Designing a minibinder against a Catovirus GIY-YIG endonuclease homologous superfamily domain-containing protein

The binder covers a surface near the target's C-terminus, where a short helical stretch leads through a loop into a strand. Acidic side chains lie at one end, with hydrophobic groups and accessible backbone alongside. All structures and binding effects described here come from computation rather than experiment.

Target sequence: MENIIENQWSCYILKSLNPLYQNRTYVGSTNSVKRRIRQHNGNLTGGARATSIMRPNEFMCVLTGFPNKISALRCEWLLKHPNGTRKGNEKYSGIIGKINGVNYLLTQSEKWKLRSENCNIKIWIKEDLVGYLDINTFGNNIEVFLC

Starting binder: EEKEIEVEVEIQGEQYPAVVTASDGSDPSQAAVNVIIKIVKKHGIKLDPEELIAALKRLRAQVEEKEQ

Predicted starting complex, target first:
């Protein structure tokens, strides 16, 4: 991870490593992934109540390459609200469900397409999860990295 | 600095010749996944998650063996 440029906006998905919360996830955005994970895990102040309950947390998937903060925040919202609605959807919940949400966002979401002109998105994903990406449907502007 | 390793990538019973580019300190798993993605897109191959992980493990092992 030493080659990831800090001070760039990222949209990320955490998973819980706590055996009591095996399929719990959290979506967020940040300009410092190294600081943010420390906050979520309690090594620094400024975490979130939702992730403190399910500590320890790790990044399962991180999206980078946003031109600005607004684009990253929109990505975060769309991952939390698949199909652009506020109502939850079981298809997009949990570890695999959040990867399904990434696939939808990058291949089918009209709301993302309207807001993501010329974005070159890099997906940083755990090796055991990379097979759930719809790689064949991704455009050439999408790169995949293991983390 | 950069090292090119000739490999045969097995996907769904077929063999695909490819070149894996490795550099000092680079992650061999990353180099392998890049090659698998290129092959899958080029040939229109549809993999399920288990097939992709298996292909990645086989290719990574081949790369590590040839780097010795």
């Amino acid at each position: 991870m030493e080659n990831i440029i800090e001070n760039q906006w990222s949209c990320y998905i955490l998973k819980s490593l706590n055996p009591l919360y095996q399929n719990r996830t959290y979506v967020g955005s940040t300009n410092s992934v190294k600081r943010r994970i420390r906050q979520h895990n309690g090594n620094l102040t400024g975490g979130a109540r939702a992730t403190s309950i399910m500590r320890p947390n790790e990044f399962m998937c991180v999206l980078t390459g946003f031109p600005n903060k607004i684009s990253a925040l929109r990505c975060e919202w769309l991952l939390k609200h698949p199909n652009g609605t506020r109502k939850g959807n079981e298809k997009y919940s949990g570890i695999i469900g959040k990867i399904n949400g990434v696939n939808y966002l990058l291949t089918q979401s009209e709301k993302w397409k309207l807001r993501s002109e010329n974005c070159n998105i890099k997906i940083w994903i755990k090796e055991d999860l990379v097979g759930y990406l719809d790689i064949n449907t991704f455009g050439n502007n999408i790169e995949v990295f293991l983390c | 600095e950069e090292k090119e390793i000739e490999v045969e990538v097995e996907i769904q019973g077929e063999q695909y010749p490819a070149v894996v580019t490795a550099s000092d300190g680079s992650d061999p798993s990353q180099a392998a996944v890049n090659v698998i993605i290129k092959i899958v897109k080029k040939h229109g191959i549809k993999l399920d998650p288990e097939e992709l992980i298996a292909a990645l493990k086989r290719l990574r092992a081949q790369v590590e063996e040839k780097e010795q």

The binder has 68 residues, so positions above 100 always belong to the target. From the binder's first helix, Q30 hydrogen-bonds to the backbone of V144 and L146, V33 rests on L146, I37 meets I135 and V144, and K41 reaches the backbone of F138 and G139. The backbone of I45, in the following loop, bonds to N136. The second helix lays P49, L52, I53, L56 and R60 along the target's E127 to Y132 stretch. Each mutant is built on, and compared with, the current lead.

1. With V33A, V40Y and L52Y, predicted binding is much weaker. V33 and L52 had rested on L146 and G131, while V40 only grazed N136. The mutant cannot be placed reliably on the target, so contacts cannot tell us which replacement is responsible.

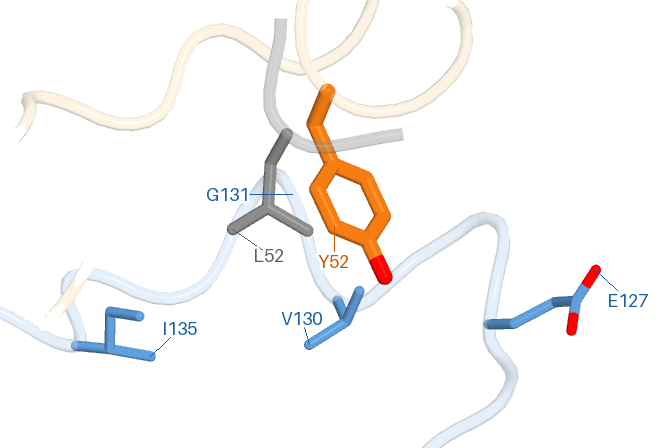
L52Y near target E127, V130, G131 and I135, with the old side chain gray, the new one orange and target residues blue. Throughout, dashed lines are the polar contacts of just the one model drawn; the text counts only contacts that most of the models share.

2. S23K and V33L make predicted binding much stronger, and this becomes the current lead. Leucine keeps the L146 contact and extends to V130, which binder L52 now also meets. Position 23, on a strand, makes no lasting target contact in either form, so better hydrophobic filling at 33 is the likelier cause.

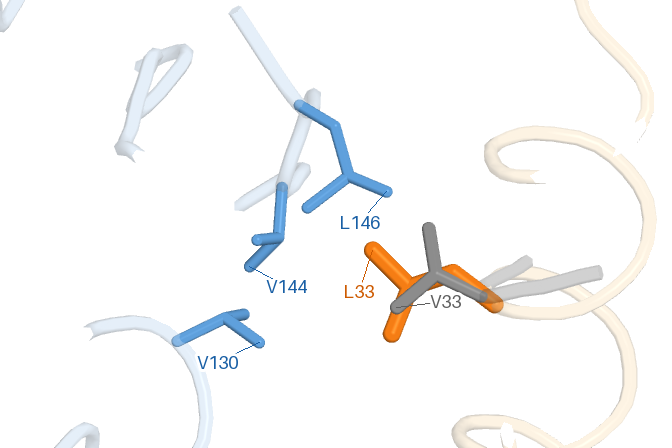
V33L beside target V130, V144 and L146.

3. Combining K41L, K46E and I53N reduces predicted binding. L41 leans on N136 but loses lysine's contact with I135 and its hydrogen bond to the F138 backbone. N53 gives up isoleucine's packing against E127, while position 46 remains peripheral. Either loss could matter.

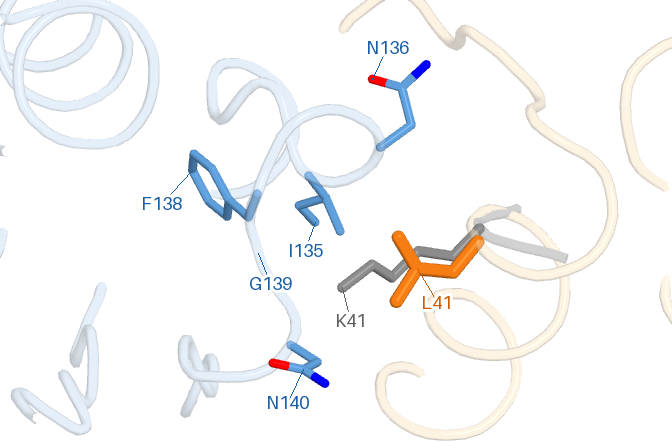
K41L with target I135, N136 and F138 to N140.

4. For K41E with G44L, predicted binding is weaker. Glutamate only brushes I135 and N136, and its carboxylate cannot donate the hydrogen bond that lysine gave F138. L44, in the loop, finds no stable contact to compensate.

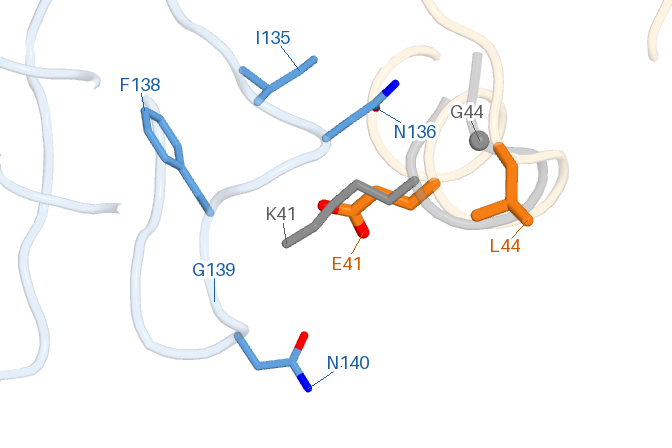
K41E and G44L with target I135, N136 and F138 to N140.

5. S29E, D48S and R60A leave predicted binding essentially unchanged, and are not kept. All three positions are marginal in the current lead, where R60 now only skims E127. Losing that touch, and K41's packing on I135, appears tolerable.

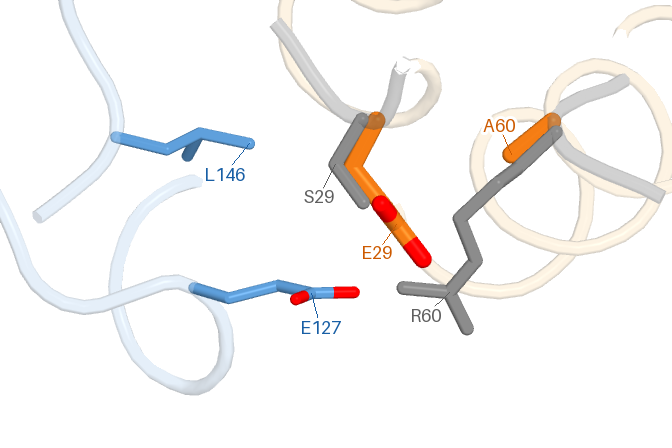
S29E and R60A near target E127 and L146.

6. Predicted binding is reduced with S29K and L52H. K29 gains a salt bridge to E127 and L33 reaches V144, but the more polar H52 retains G131 while losing V130. The L56 contact with E127 and the K41 contact with I135 also go. The new charge pair seems insufficient to offset the lost packing.

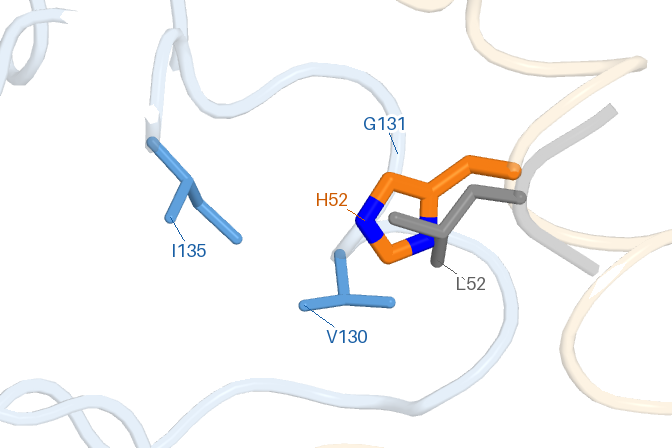
L52H facing target V130, G131 and I135.

7. With V40I and P49Y, predicted binding is improved, giving a new current lead. Where valine grazed N136, I40 presses against I135 and bonds to N136 through its backbone. Y49 keeps proline's contacts with G131 and Y132, and adds packing and a hydrogen bond to the D128 backbone. L33 shifts from V130 to V144. Both replacements add contacts, so either may contribute.

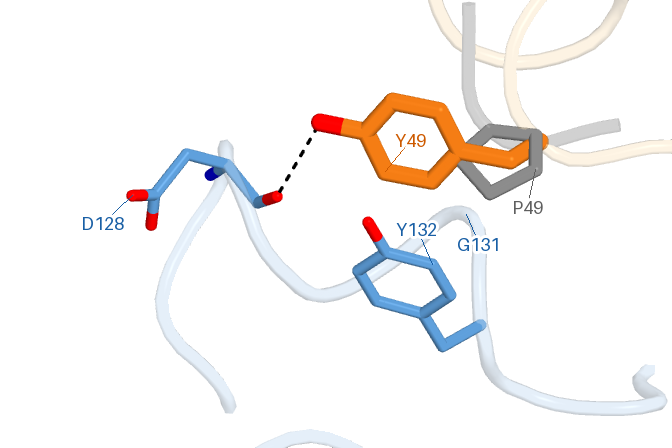
P49Y against target D128, G131 and Y132.

8. L52F together with L56G gives much weaker predicted binding. F52 adds I135 to the V130 and G131 contacts, but G56 abandons E127, and the packing of K41 on I135 and Y49 on D128 is lost. Glycine both removes a side chain and tends to destabilize helices, making it the likelier culprit.

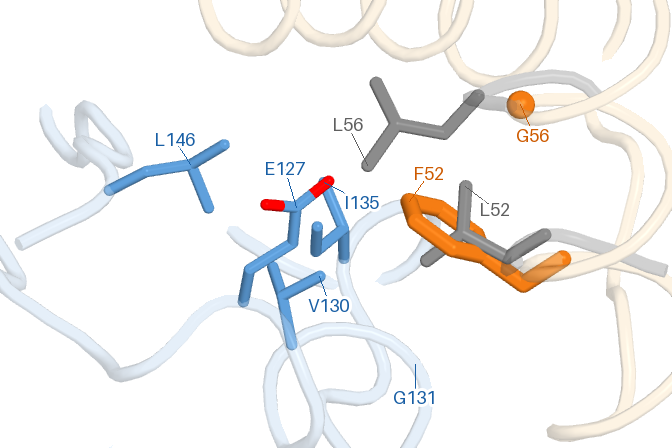
L52F and L56G with target E127, V130, G131, I135 and L146.

9. The pair L52Q and R60M sharply reduces predicted binding, leaving no trustworthy model of the complex. Previously L52 covered V130 and G131, and R60 paired with E127. Since an earlier mutant tolerated alanine at 60, I suspect the polar amide at the hydrophobic position 52.

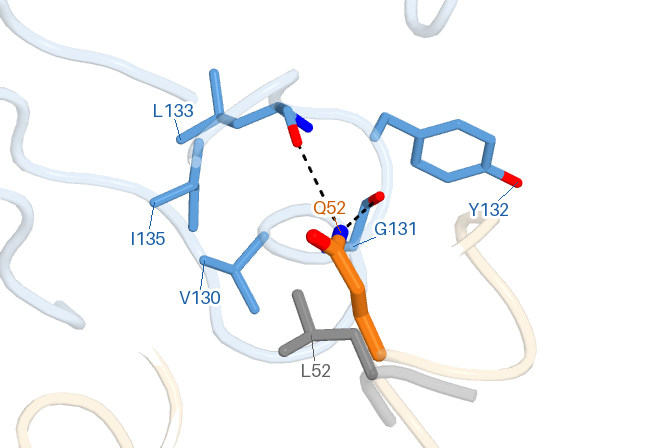
L52Q near target V130 to L133 and I135.

10. With I45K and Y49R, predicted binding is far weaker. K45 preserves the backbone bond to N136. R49 still meets G131 and Y132, even hydrogen-bonding to the latter, but loses D128, and L52 comes off G131. These shifts hardly explain so large a drop; replacing I45 with a charged residue may also disturb the binder's own packing.

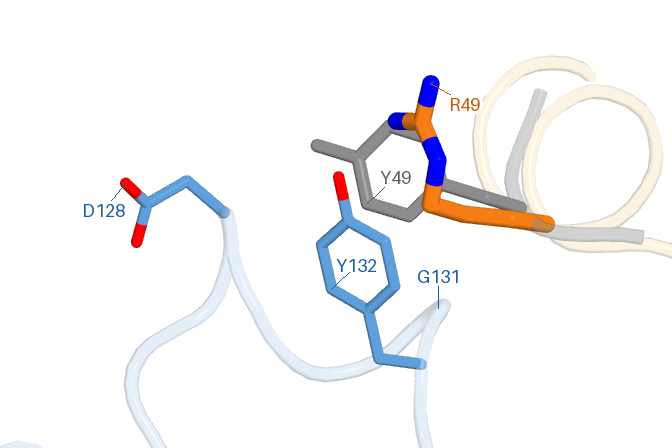
Y49R beside target D128, G131 and Y132.

11. Q30Y and G44H greatly reduce predicted binding, and no dependable binding arrangement emerges. G44 was peripheral, whereas Q30 lay on F145 and bonded to the backbone of V144 and L146. Tyrosine probably cannot reproduce the way a glutamine amide both donates and accepts along a strand edge.

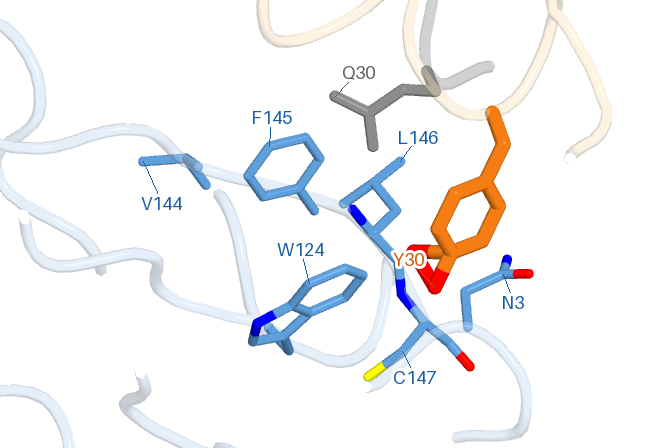
Q30Y with target N3, W124 and V144 to C147.

12. Y49P, L52F and I53L yield stronger predicted binding, and the mutant takes over as the current lead. The restored proline keeps G131 and Y132 but releases D128. L53 settles on D128 and E127, improving on isoleucine's glancing contacts. F52 spans V130, G131 and I135, plausibly because glycine leaves room for a ring, and L33 regains V130. Predicted binding improves even though R60's salt bridge disappears, and with L56 retained, phenylalanine is well accommodated.

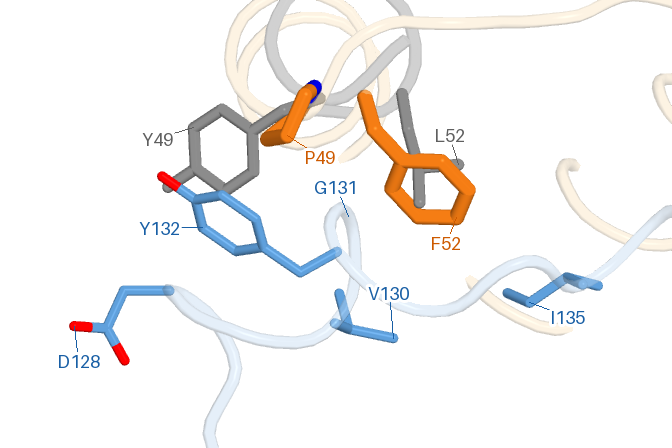
Y49P and L52F with target D128, V130, G131, Y132 and I135.

13. Introducing L33D and N34Y makes predicted binding much weaker. D33 holds only L146, losing V130 and V144, while Y34 merely skirts E143 and F145. Q30 loses its hold on the strand, despite extra contacts from I37 and K41. A carboxylate probably suits this hydrophobic patch poorly.

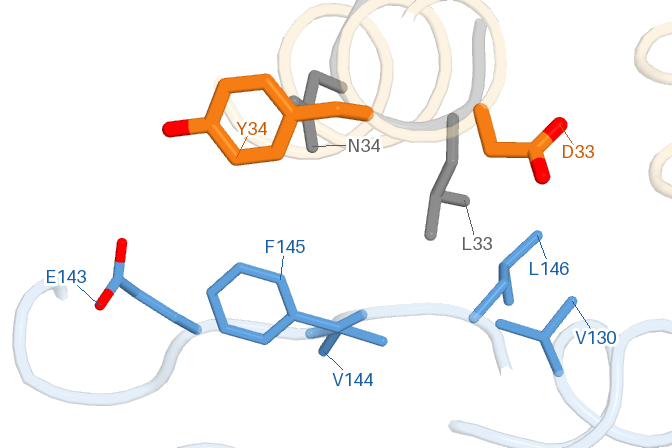
L33D and N34Y near target V130 and E143 to L146.

14. After K41R and K57R, predicted binding is about the same, so the current lead stays. R41 keeps the F138 bond and exchanges lysine's packing for hydrogen bonds to N140 and the I135 backbone. R57 newly pairs with E127, but I40 loses I135. The gains and losses may cancel.

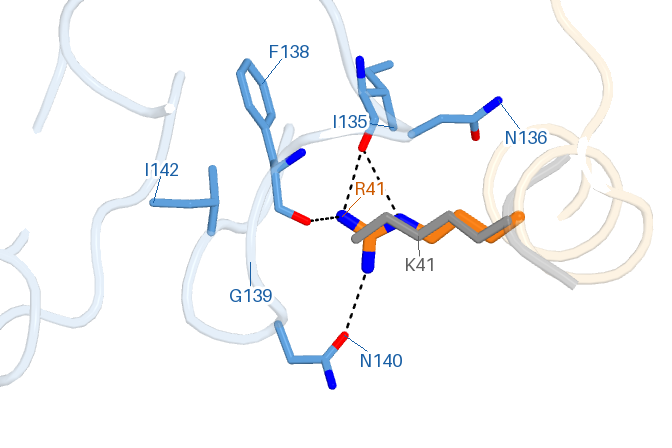
K41R with target I135, N136, F138 to N140 and I142.

15. I39V and E65R leave predicted binding effectively unchanged and are set aside. Neither helical position engages the target before or after replacement, which fits the result.

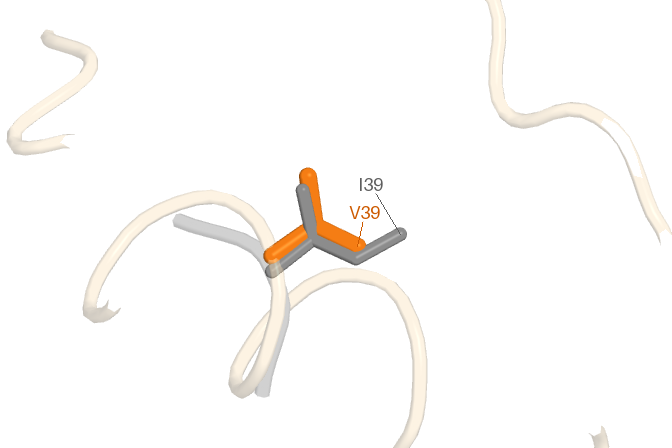
I39V, with no target residue near enough to be drawn.

16. Predicted binding holds roughly steady with S29A and K41R, which are not carried forward. A29 only grazes L146. R41 again bonds to I135, F138 and N140 while I40 loses I135, and the return of R60's salt bridge to E127 brings no evident benefit.

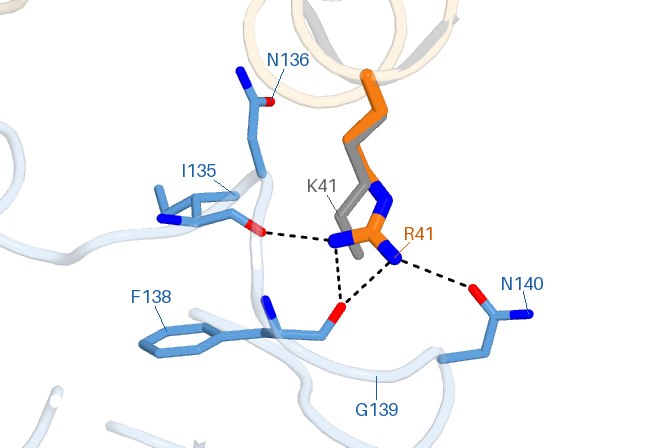
K41R beside target I135, N136 and F138 to N140.

17. When S29Y accompanies K41R, predicted binding is weaker. R41 behaves as before, so comparison with the previous mutant points to tyrosine. Y29 lies against E127 and L146, which serine scarcely reached, but L56 loses E127. K29 came with the same loss, suggesting that some large side chains here compete with L56.

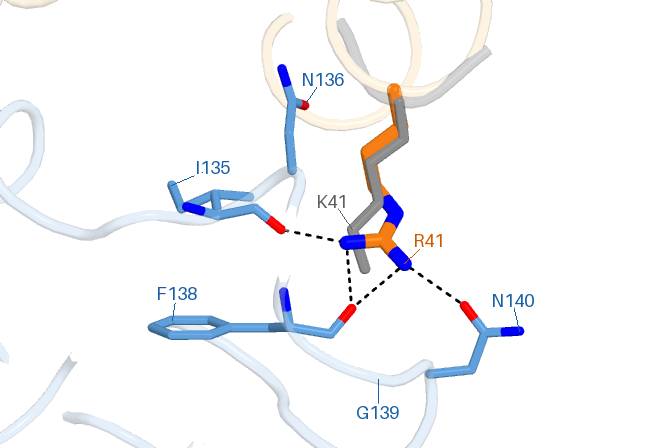
K41R facing target I135, N136 and F138 to N140.

18. I40H with F52I reduces predicted binding substantially. H40 leaves I135 and only brushes N136, while I52 keeps G131 but loses V130 and I135. Binder I37 also slips off V144. Both replacements uncover I135, a plausible cost that a restored R60 salt bridge does not repay.

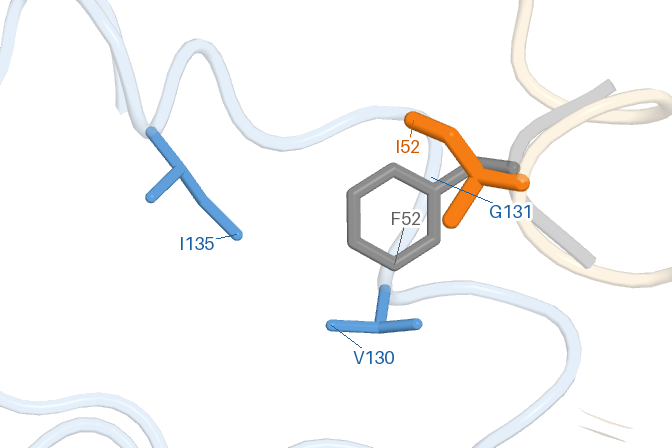
F52I near target V130, G131 and I135.

19. With Q30V and I40H, predicted binding is much weaker. Valine has no polar side-chain group to bond with the strand, and it loses F145 as well. H40 and K41 no longer pack against I135. Binder L33 and L47 pick up F145 and I135, apparently without making up the difference.

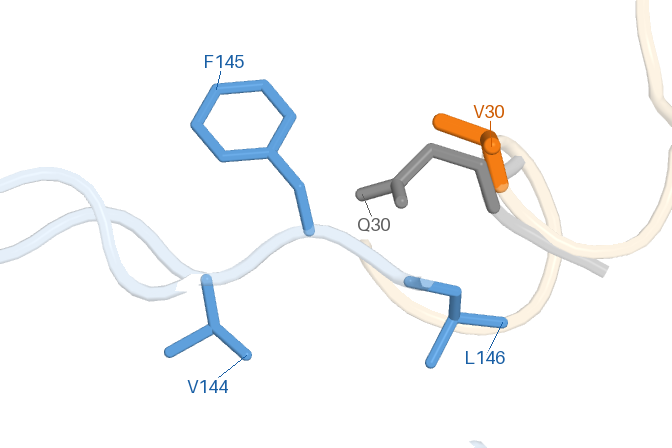
Q30V beside target V144, F145 and L146.

The best design overall is mutant 12, carrying S23K, V33L, V40I, L52F and I53L, with proline back at 49. Its interface is modelled with confidence, and its predicted binding is much stronger than that of the starting binder.

Final binder: EEKEIEVEVEIQGEQYPAVVTAKDGSDPSQAALNVIIKIIKKHGIKLDPEEFLAALKRLRAQVEEKEQ

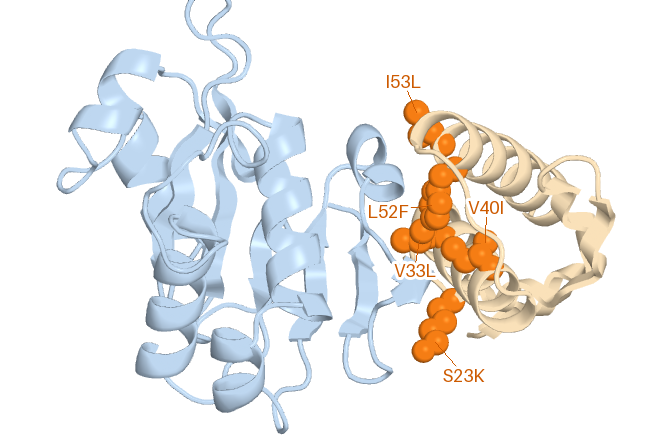
The final complex, with the target pale blue, the binder pale orange and side chains that differ from the start as orange spheres.

The predictions favor continuous hydrophobic cover over target V130, G131, I135, V144 and L146, supplied by binder L33, I37, I40 and F52. Along the target helix, they favor proline or tyrosine at 49 and leucines at 53 and 56. The preferred polar contacts mainly engage backbone: glutamine at 30 for the strand edge, and a long donor, lysine or arginine, at 41 for the loop. The main chain at 45 adds a bond to N136.

Salt bridges to E127 bring no clear predicted gain. The models argue against polar or charged residues at 33, 40, 45 and 52, glycine at 56, tyrosine at 29, and giving up the hydrogen bonds at 30 or 41, although most of these changes were tested only in combination.